A phenylalanine near the end of a helix was the most distinctive residue of this site on the target, a minor tail protein. Side chains from all three helices of the 73-residue starting minibinder gathered around its ring. Every structure here was modelled, and every effect on binding was computed rather than measured.

Target: MSIANYLENKVLDKVFRNTDFTVSGAWVRLHTGDPGEDGTANGATETTRKSATFGSAASSGSISTTADMTWTSYPAAETITHISLWDASTAGNALWKGALTASRTLAIGNTFTISSGSLTITLD

Starting binder: MSEEYLEELKKEFPPEELVRRFRERSPKLKEDLRKNLPDDIFALAMIAAASVMKKIEELAEEARKRREERGES

Structure prediction before any mutation:
Amino acid sequence: MSIANYLENKVLDKVFRNTDFTVSGAWVRLHTGDPGEDGTANGATETTRKSATFGSAASSGSISTTADMTWTSYPAAETITHISLWDASTAGNALWKGALTASRTLAIGNTFTISSGSLTITLD
Amino acid sequence: MSEEYLEELKKEFPPEELVRRFRERSPKLKEDLRKNLPDDIFALAMIAAASVMKKIEELAEEARKRREERGES
């Protein structure tokens, strides 16, 4: 997982210009390729984002999801390779992005689940 | 990393100074993020801050190595 431009810039703004920012939650969007630095590239046909919950006790620069995220009745035959993390369920700003550990090829009607603990944000 | 934002900052400060200022301001960053963010988002933001700091440290190390290669003082 790599930090996206928006969050990176917000950290820099806070540190160097003392500009506060807020993030009210996190949502995952699916991608069929690298989302890019702003999270806007290669979005999957499924545009619904799923709420991500994370444990508050980071372990040496690593944090993982604490609940499943499930997409049902998948609308297309395509391969999910990447995800992006957003600060809103629609619109908003990408915060992080990265490749799945393993790609998932889906068919119409399939169910795709990112299991609890399988999405990890790590410094390294 | 936003290359445009970082290029703007480097016009104001050399990379070594960015490291010093980031380190100096890290306690306030942590305090303010804890106040402004939900707990799980705060944890994510602290990982983000560490990632940004690491990138800035790498730039400062690169600048230091370039000076040594040139024999600058």

That phenylalanine was the target's Phe16. The binder's first two helices met the target helix carrying it, while the third reached across to strands bearing the target's Trp96 and Ile121. All mutations were in the binder, and each candidate was compared with the incumbent, the best design up to that point.

Tyr5Phe + Lys55Leu was predicted to strongly disfavor complex formation. Tyr5 had lain against the target's Asn9, Leu12 and Asp13, hydrogen-bonding to Asp13 and Arg17, and Lys55 had formed a salt bridge with the target's Glu8. Neither replacement has a polar tip, which may explain the loss, although the candidate could not be placed reliably.

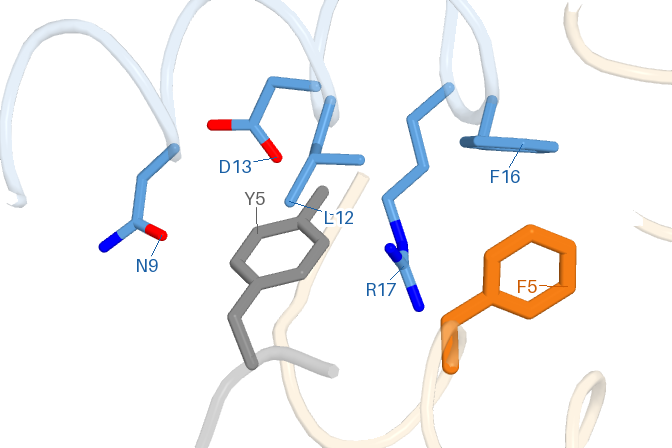
Tyr5Phe laid onto the earlier pose near target Asn9, Asp13 and Arg17, with the old side chain gray, the new one orange and target residues blue. Only one of the repeated predictions is pictured each time, with dashes for its possible hydrogen bonds; the text counts only contacts that most of the models share.

The Glu8Lys + Leu37Phe variant was a much worse binder in the model. Binder position 8 made no lasting contact either way. In the loop before the third helix, Phe37 kept the target's Val23 but traded Thr22 for Phe21, and the binder's N-terminus lost its hold on the target's Glu8. These modest shifts did not clearly account for the drop.

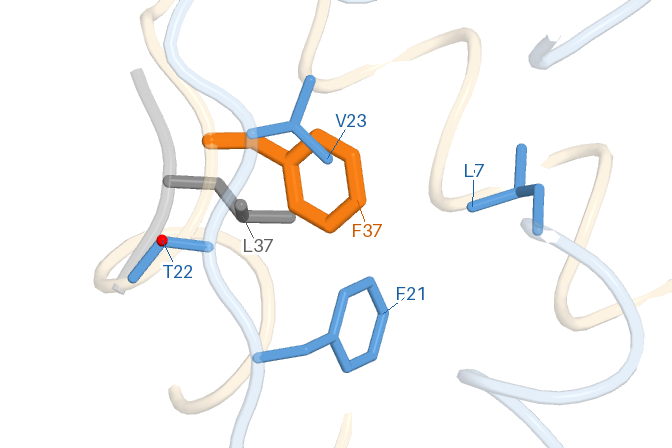
Leu37Phe with target Phe21, Thr22 and Val23.

Checked in silico, Leu18Arg + Leu33Gln looked like a major downgrade. These second-helix leucines had covered the target's Phe16 and Phe21, respectively. No dependable pose emerged, but polar groups were probably poor substitutes against those rings.

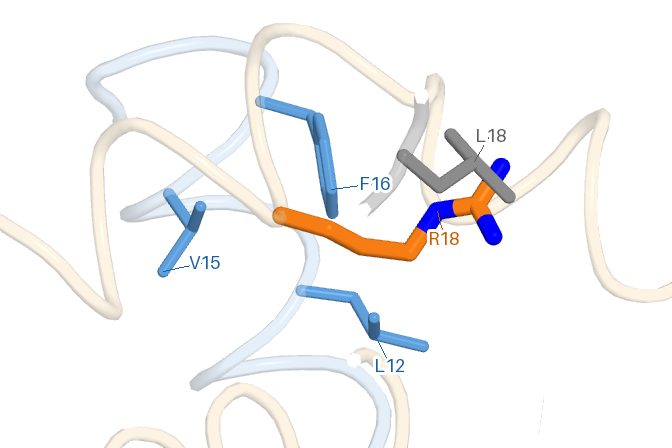
Leu18Arg laid onto the earlier pose near target Leu12, Val15 and Phe16.

Arg25Leu + Lys55Arg was expected to hinder binding severely. Arg55 preserved the salt bridge to the target's Glu8. Leu25 still touched the target's Val15 but could not make the arginine's hydrogen bond to its backbone. That bond was a plausible cause, though contacts at the binder's N-terminus also rearranged.

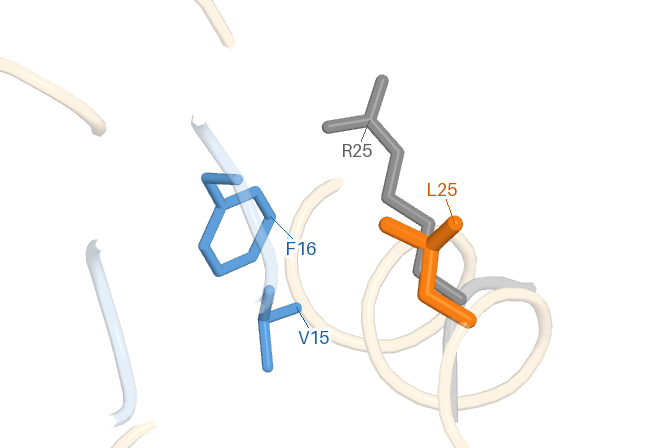
Arg25Leu with target Val15 and Phe16.

Leu9Lys + Ile47Asp hurt predicted binding badly. Lys9, in the first helix, stayed on the target's Phe16 but brought a positive charge close to its Arg17. In the third helix, Ile47 had touched the target's Gly61, Ser62, Ile63, Trp96 and Ile121, whereas Asp47 lay against Ile3 and Leu123. Charge repulsion and a carboxylate among hydrophobic residues could both have contributed.

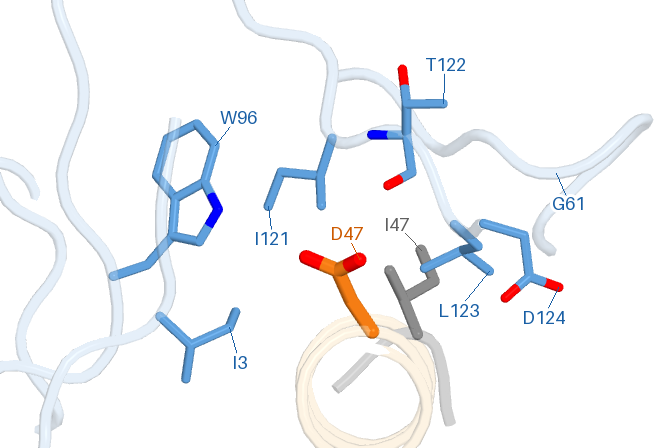
Ile47Asp with target Ile3, Trp96, Ile121 and Leu123.

The computed affinity of Ile47Val + Ala50Val trailed the incumbent's. The shorter Val47 kept only Trp96 of its former target partners and picked up Leu123, which Val50 touched just as the alanine had. I suspect that packing was surrendered with little in return.

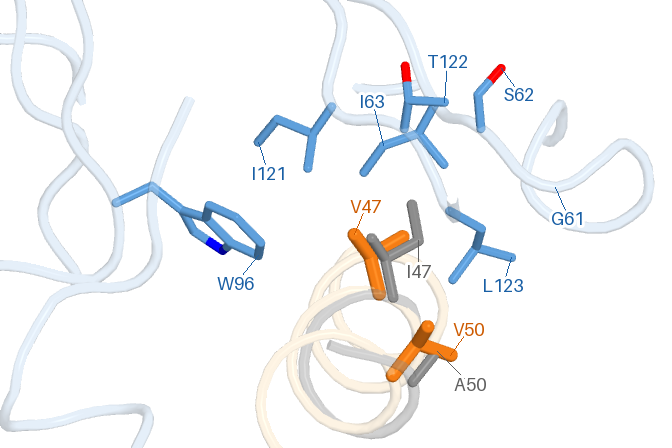
Ile47Val + Ala50Val with target Ile63, Trp96, Ile121 and Leu123.

Ile47Gln + Ala50Lys seemed to favor complex formation in the model, and this candidate became the incumbent. Gln47 gave up the isoleucine's contacts, resting instead on the target's Ile3 and hydrogen-bonding to the backbone of Thr122. Lys50 left the target's Leu123 and only grazed its C-terminal Asp124. A neutral amide suits an available strand backbone, and a positive charge suits an acidic chain end, but their contributions could not be separated.

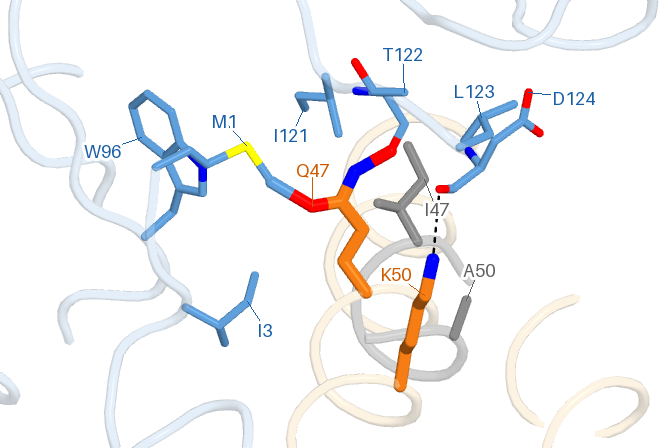
Ile47Gln + Ala50Lys with target Ile3, Thr122, Leu123 and Asp124.

The Asp39Trp + Leu44Phe variant was a far worse predicted binder. Asp39 had only skimmed the target's Ser56, Ala57 and Ile63; the tryptophan settled against them and hydrogen-bonded to the Gly55 backbone. Phe44 kept the leucine's contacts with the target's Trp96 and Ile121, exchanging Leu95 for Phe54 and Leu85. The added contacts did not explain the result, though two larger rings may have crowded the third helix.

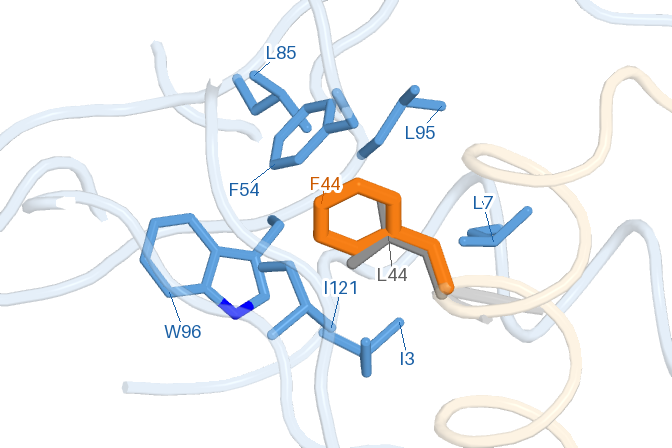
Leu44Phe with target Phe54, Leu85, Trp96 and Ile121.

In silico, Gln47Ser + Lys50Arg looked like a wash. Ser47 lost the hydrogen bond to the target's Thr122 and touched Leu123 instead, while Arg50 gained a bond to the Leu123 backbone and a salt bridge with Asp124. One polar anchor may have compensated for the other.

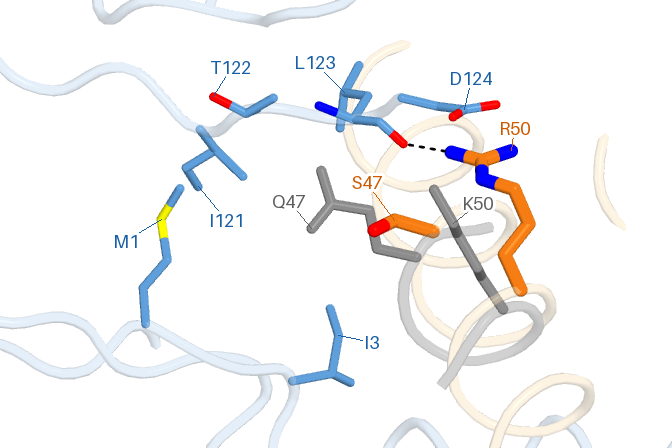
Gln47Ser + Lys50Arg with target Thr122, Leu123 and Asp124.

Leu9Arg + Glu12Asp was predicted to hinder binding. Arg9 abandoned the leucine's packing on the target's Leu12 and Phe16 and sat near its Arg17, while the shorter Asp12 lost the glutamate's salt bridge to that same arginine. As with Lys9 earlier, a positive charge here was probably unwelcome.

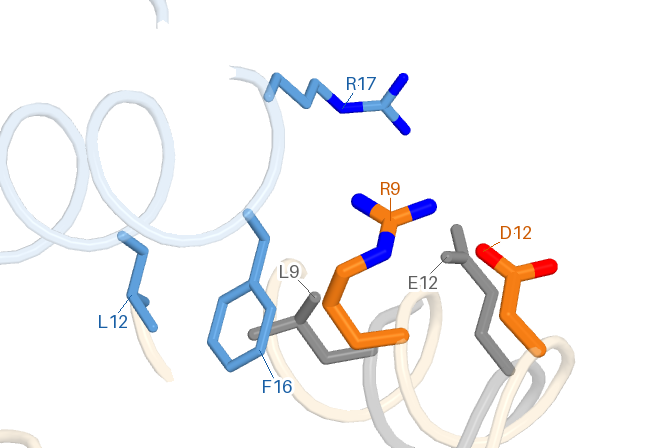
Leu9Arg + Glu12Asp with target Leu12, Phe16 and Arg17.

Asp39Glu + Lys55Arg neither helped nor hurt computed binding appreciably. The longer Glu39 hydrogen-bonded to the target's Ser56, and this time Arg55 did not hold the salt bridge to the target's Glu8. The effects may have cancelled, or both may have been small. Either way, Arg55 was tolerated here, which cast more suspicion on Arg25Leu in the earlier pairing.

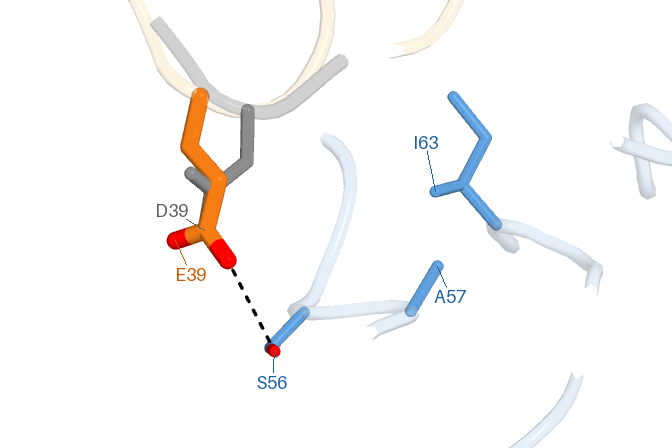
Asp39Glu with target Ser56, Ala57 and Ile63.

The modelled affinity of Asp39Tyr + Leu44Lys fell far below the incumbent's, with no trustworthy pose. Leu44 had nestled against the target's Leu95, Trp96 and Ile121, where burying a charge would likely be costly. This was also another bulky ring at binder position 39, so the blame remained shared.

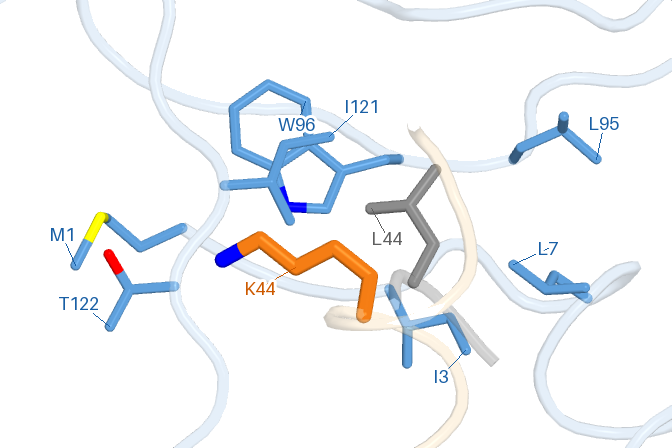
Leu44Lys with target Leu95, Trp96 and Ile121.

Leu37Phe + Gln47His appeared to strongly disfavor the predicted complex and left its arrangement uncertain. In the incumbent, Leu37 lay on the target's Phe21 and Thr122 received the hydrogen bond from the binder's Gln47. A rigid imidazole might not reproduce that bond, but Phe37 had already appeared in one steep decline and was also suspect.

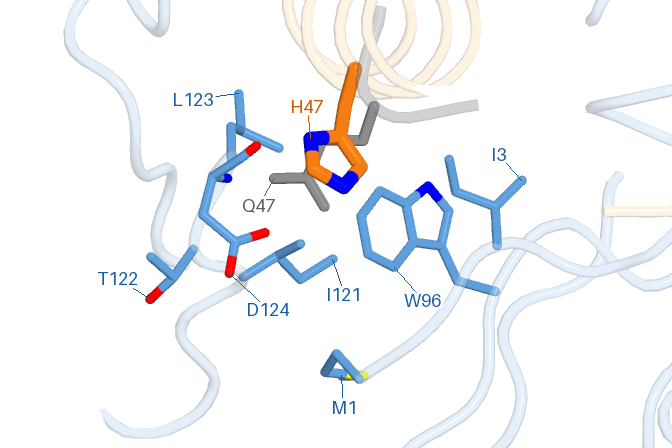
Gln47His with target Ile3, Thr122 and Leu123.

The Met1Arg + Asp40Trp variant was computed to be a worse binder. Asp40 had touched only the target's Phe54, whereas Trp40 spread over Val23, Phe54, Leu85, Leu95 and their neighbors. Arg1 formed a salt bridge with the target's Asp38, but the backbone hydrogen bonds from Met1 to the target's Asn5 and Glu8 vanished, as did those from the binder's Ser2 to Asn9. Those losses may have outweighed the extra packing.

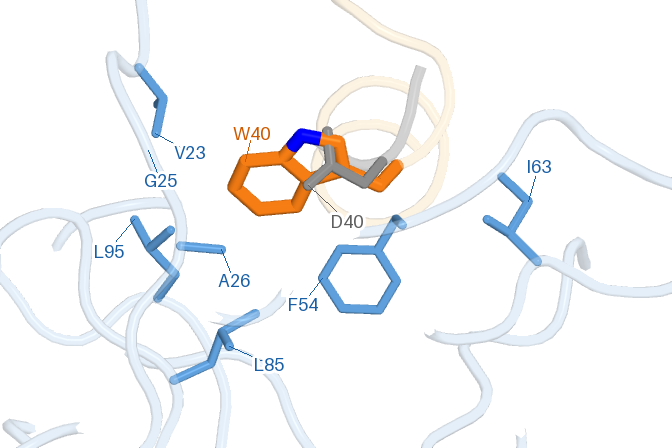
Asp40Trp with target Val23, Phe54, Leu85 and Leu95.

Checked in silico, Asp40Ala + Val52Leu looked like an upgrade, and it took over as the incumbent. Ala40 kept the target's Phe54 and added Ile63, while Leu52 reached the target's Val11 as well as Glu8 and Leu12. The binder's N-terminal hydrogen bonds rearranged too. Removing a charge from a hydrophobic patch and filling space along the target helix were both plausible gains, though neither was tested alone.

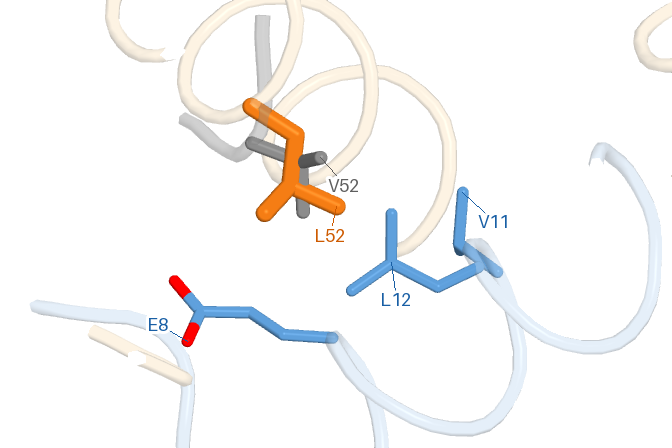
Val52Leu with target Glu8, Val11 and Leu12.

Lys50Thr + Ile56Asn hurt binding greatly in the prediction. Neither new residue kept a stable target contact. Lys50 had only brushed the target's Asp124, but Ile56 had been part of the cluster around its Phe16. Losing that hydrophobic cover seemed the likelier cause, and new hydrogen bonds from the binder's Arg21 and Arg25 to the Phe16 backbone did not make up for the changes.

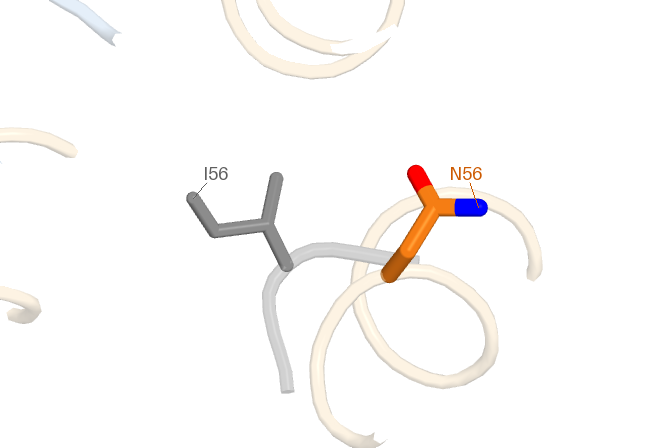
Ile56Asn with the old binder laid onto the new pose, and no target residue close enough to be drawn.

The best design overall carried Asp40Ala + Ile47Gln + Ala50Lys + Val52Leu, all in the third helix. Its interface was modelled with confidence, and it was predicted to bind far better than the starting design.

Final binder: MSEEYLEELKKEFPPEELVRRFRERSPKLKEDLRKNLPDAIFALAMQAAKSLMKKIEELAEEARKRREERGES

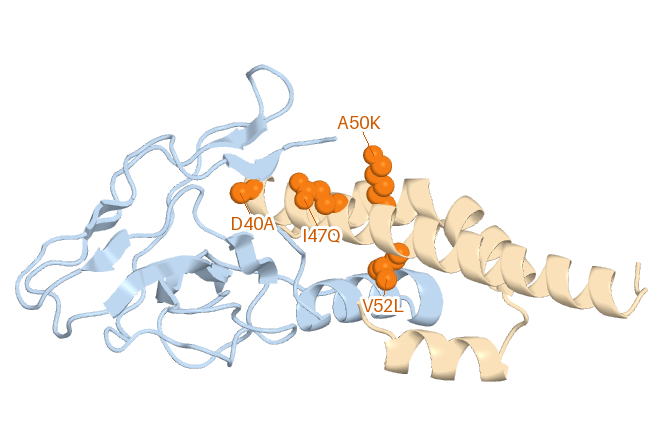
The whole final complex, with the target pale blue, the binder pale orange and the side chains that differ from the start as orange spheres.

Allowing that mutations were always tested in pairs, the predictions favored hydrophobic cover for the target's Phe16 from binder Leu9, Leu18, Phe22 and Ile56, and leucines at 33 and 37 against its Phe21. Along the third helix they favored a small, uncharged residue at 40 by the target's Phe54, leucine at 44 against Trp96 and Ile121, and leucine at 52 against Val11 and Leu12. The preferred polar anchors were binder Tyr5 on the target's Asp13, Arg25 on the Val15 backbone, and either Gln47 on the Thr122 backbone, paired with Lys50, or Ser47 with Arg50 reaching Asp124.

The predictions argued against positive charge at binder position 9 near the target's Arg17, polar replacements at 18, 33, 44 or 56, and aromatic rings at 37, 39, 40 or 44, even where those rings touched more of the target.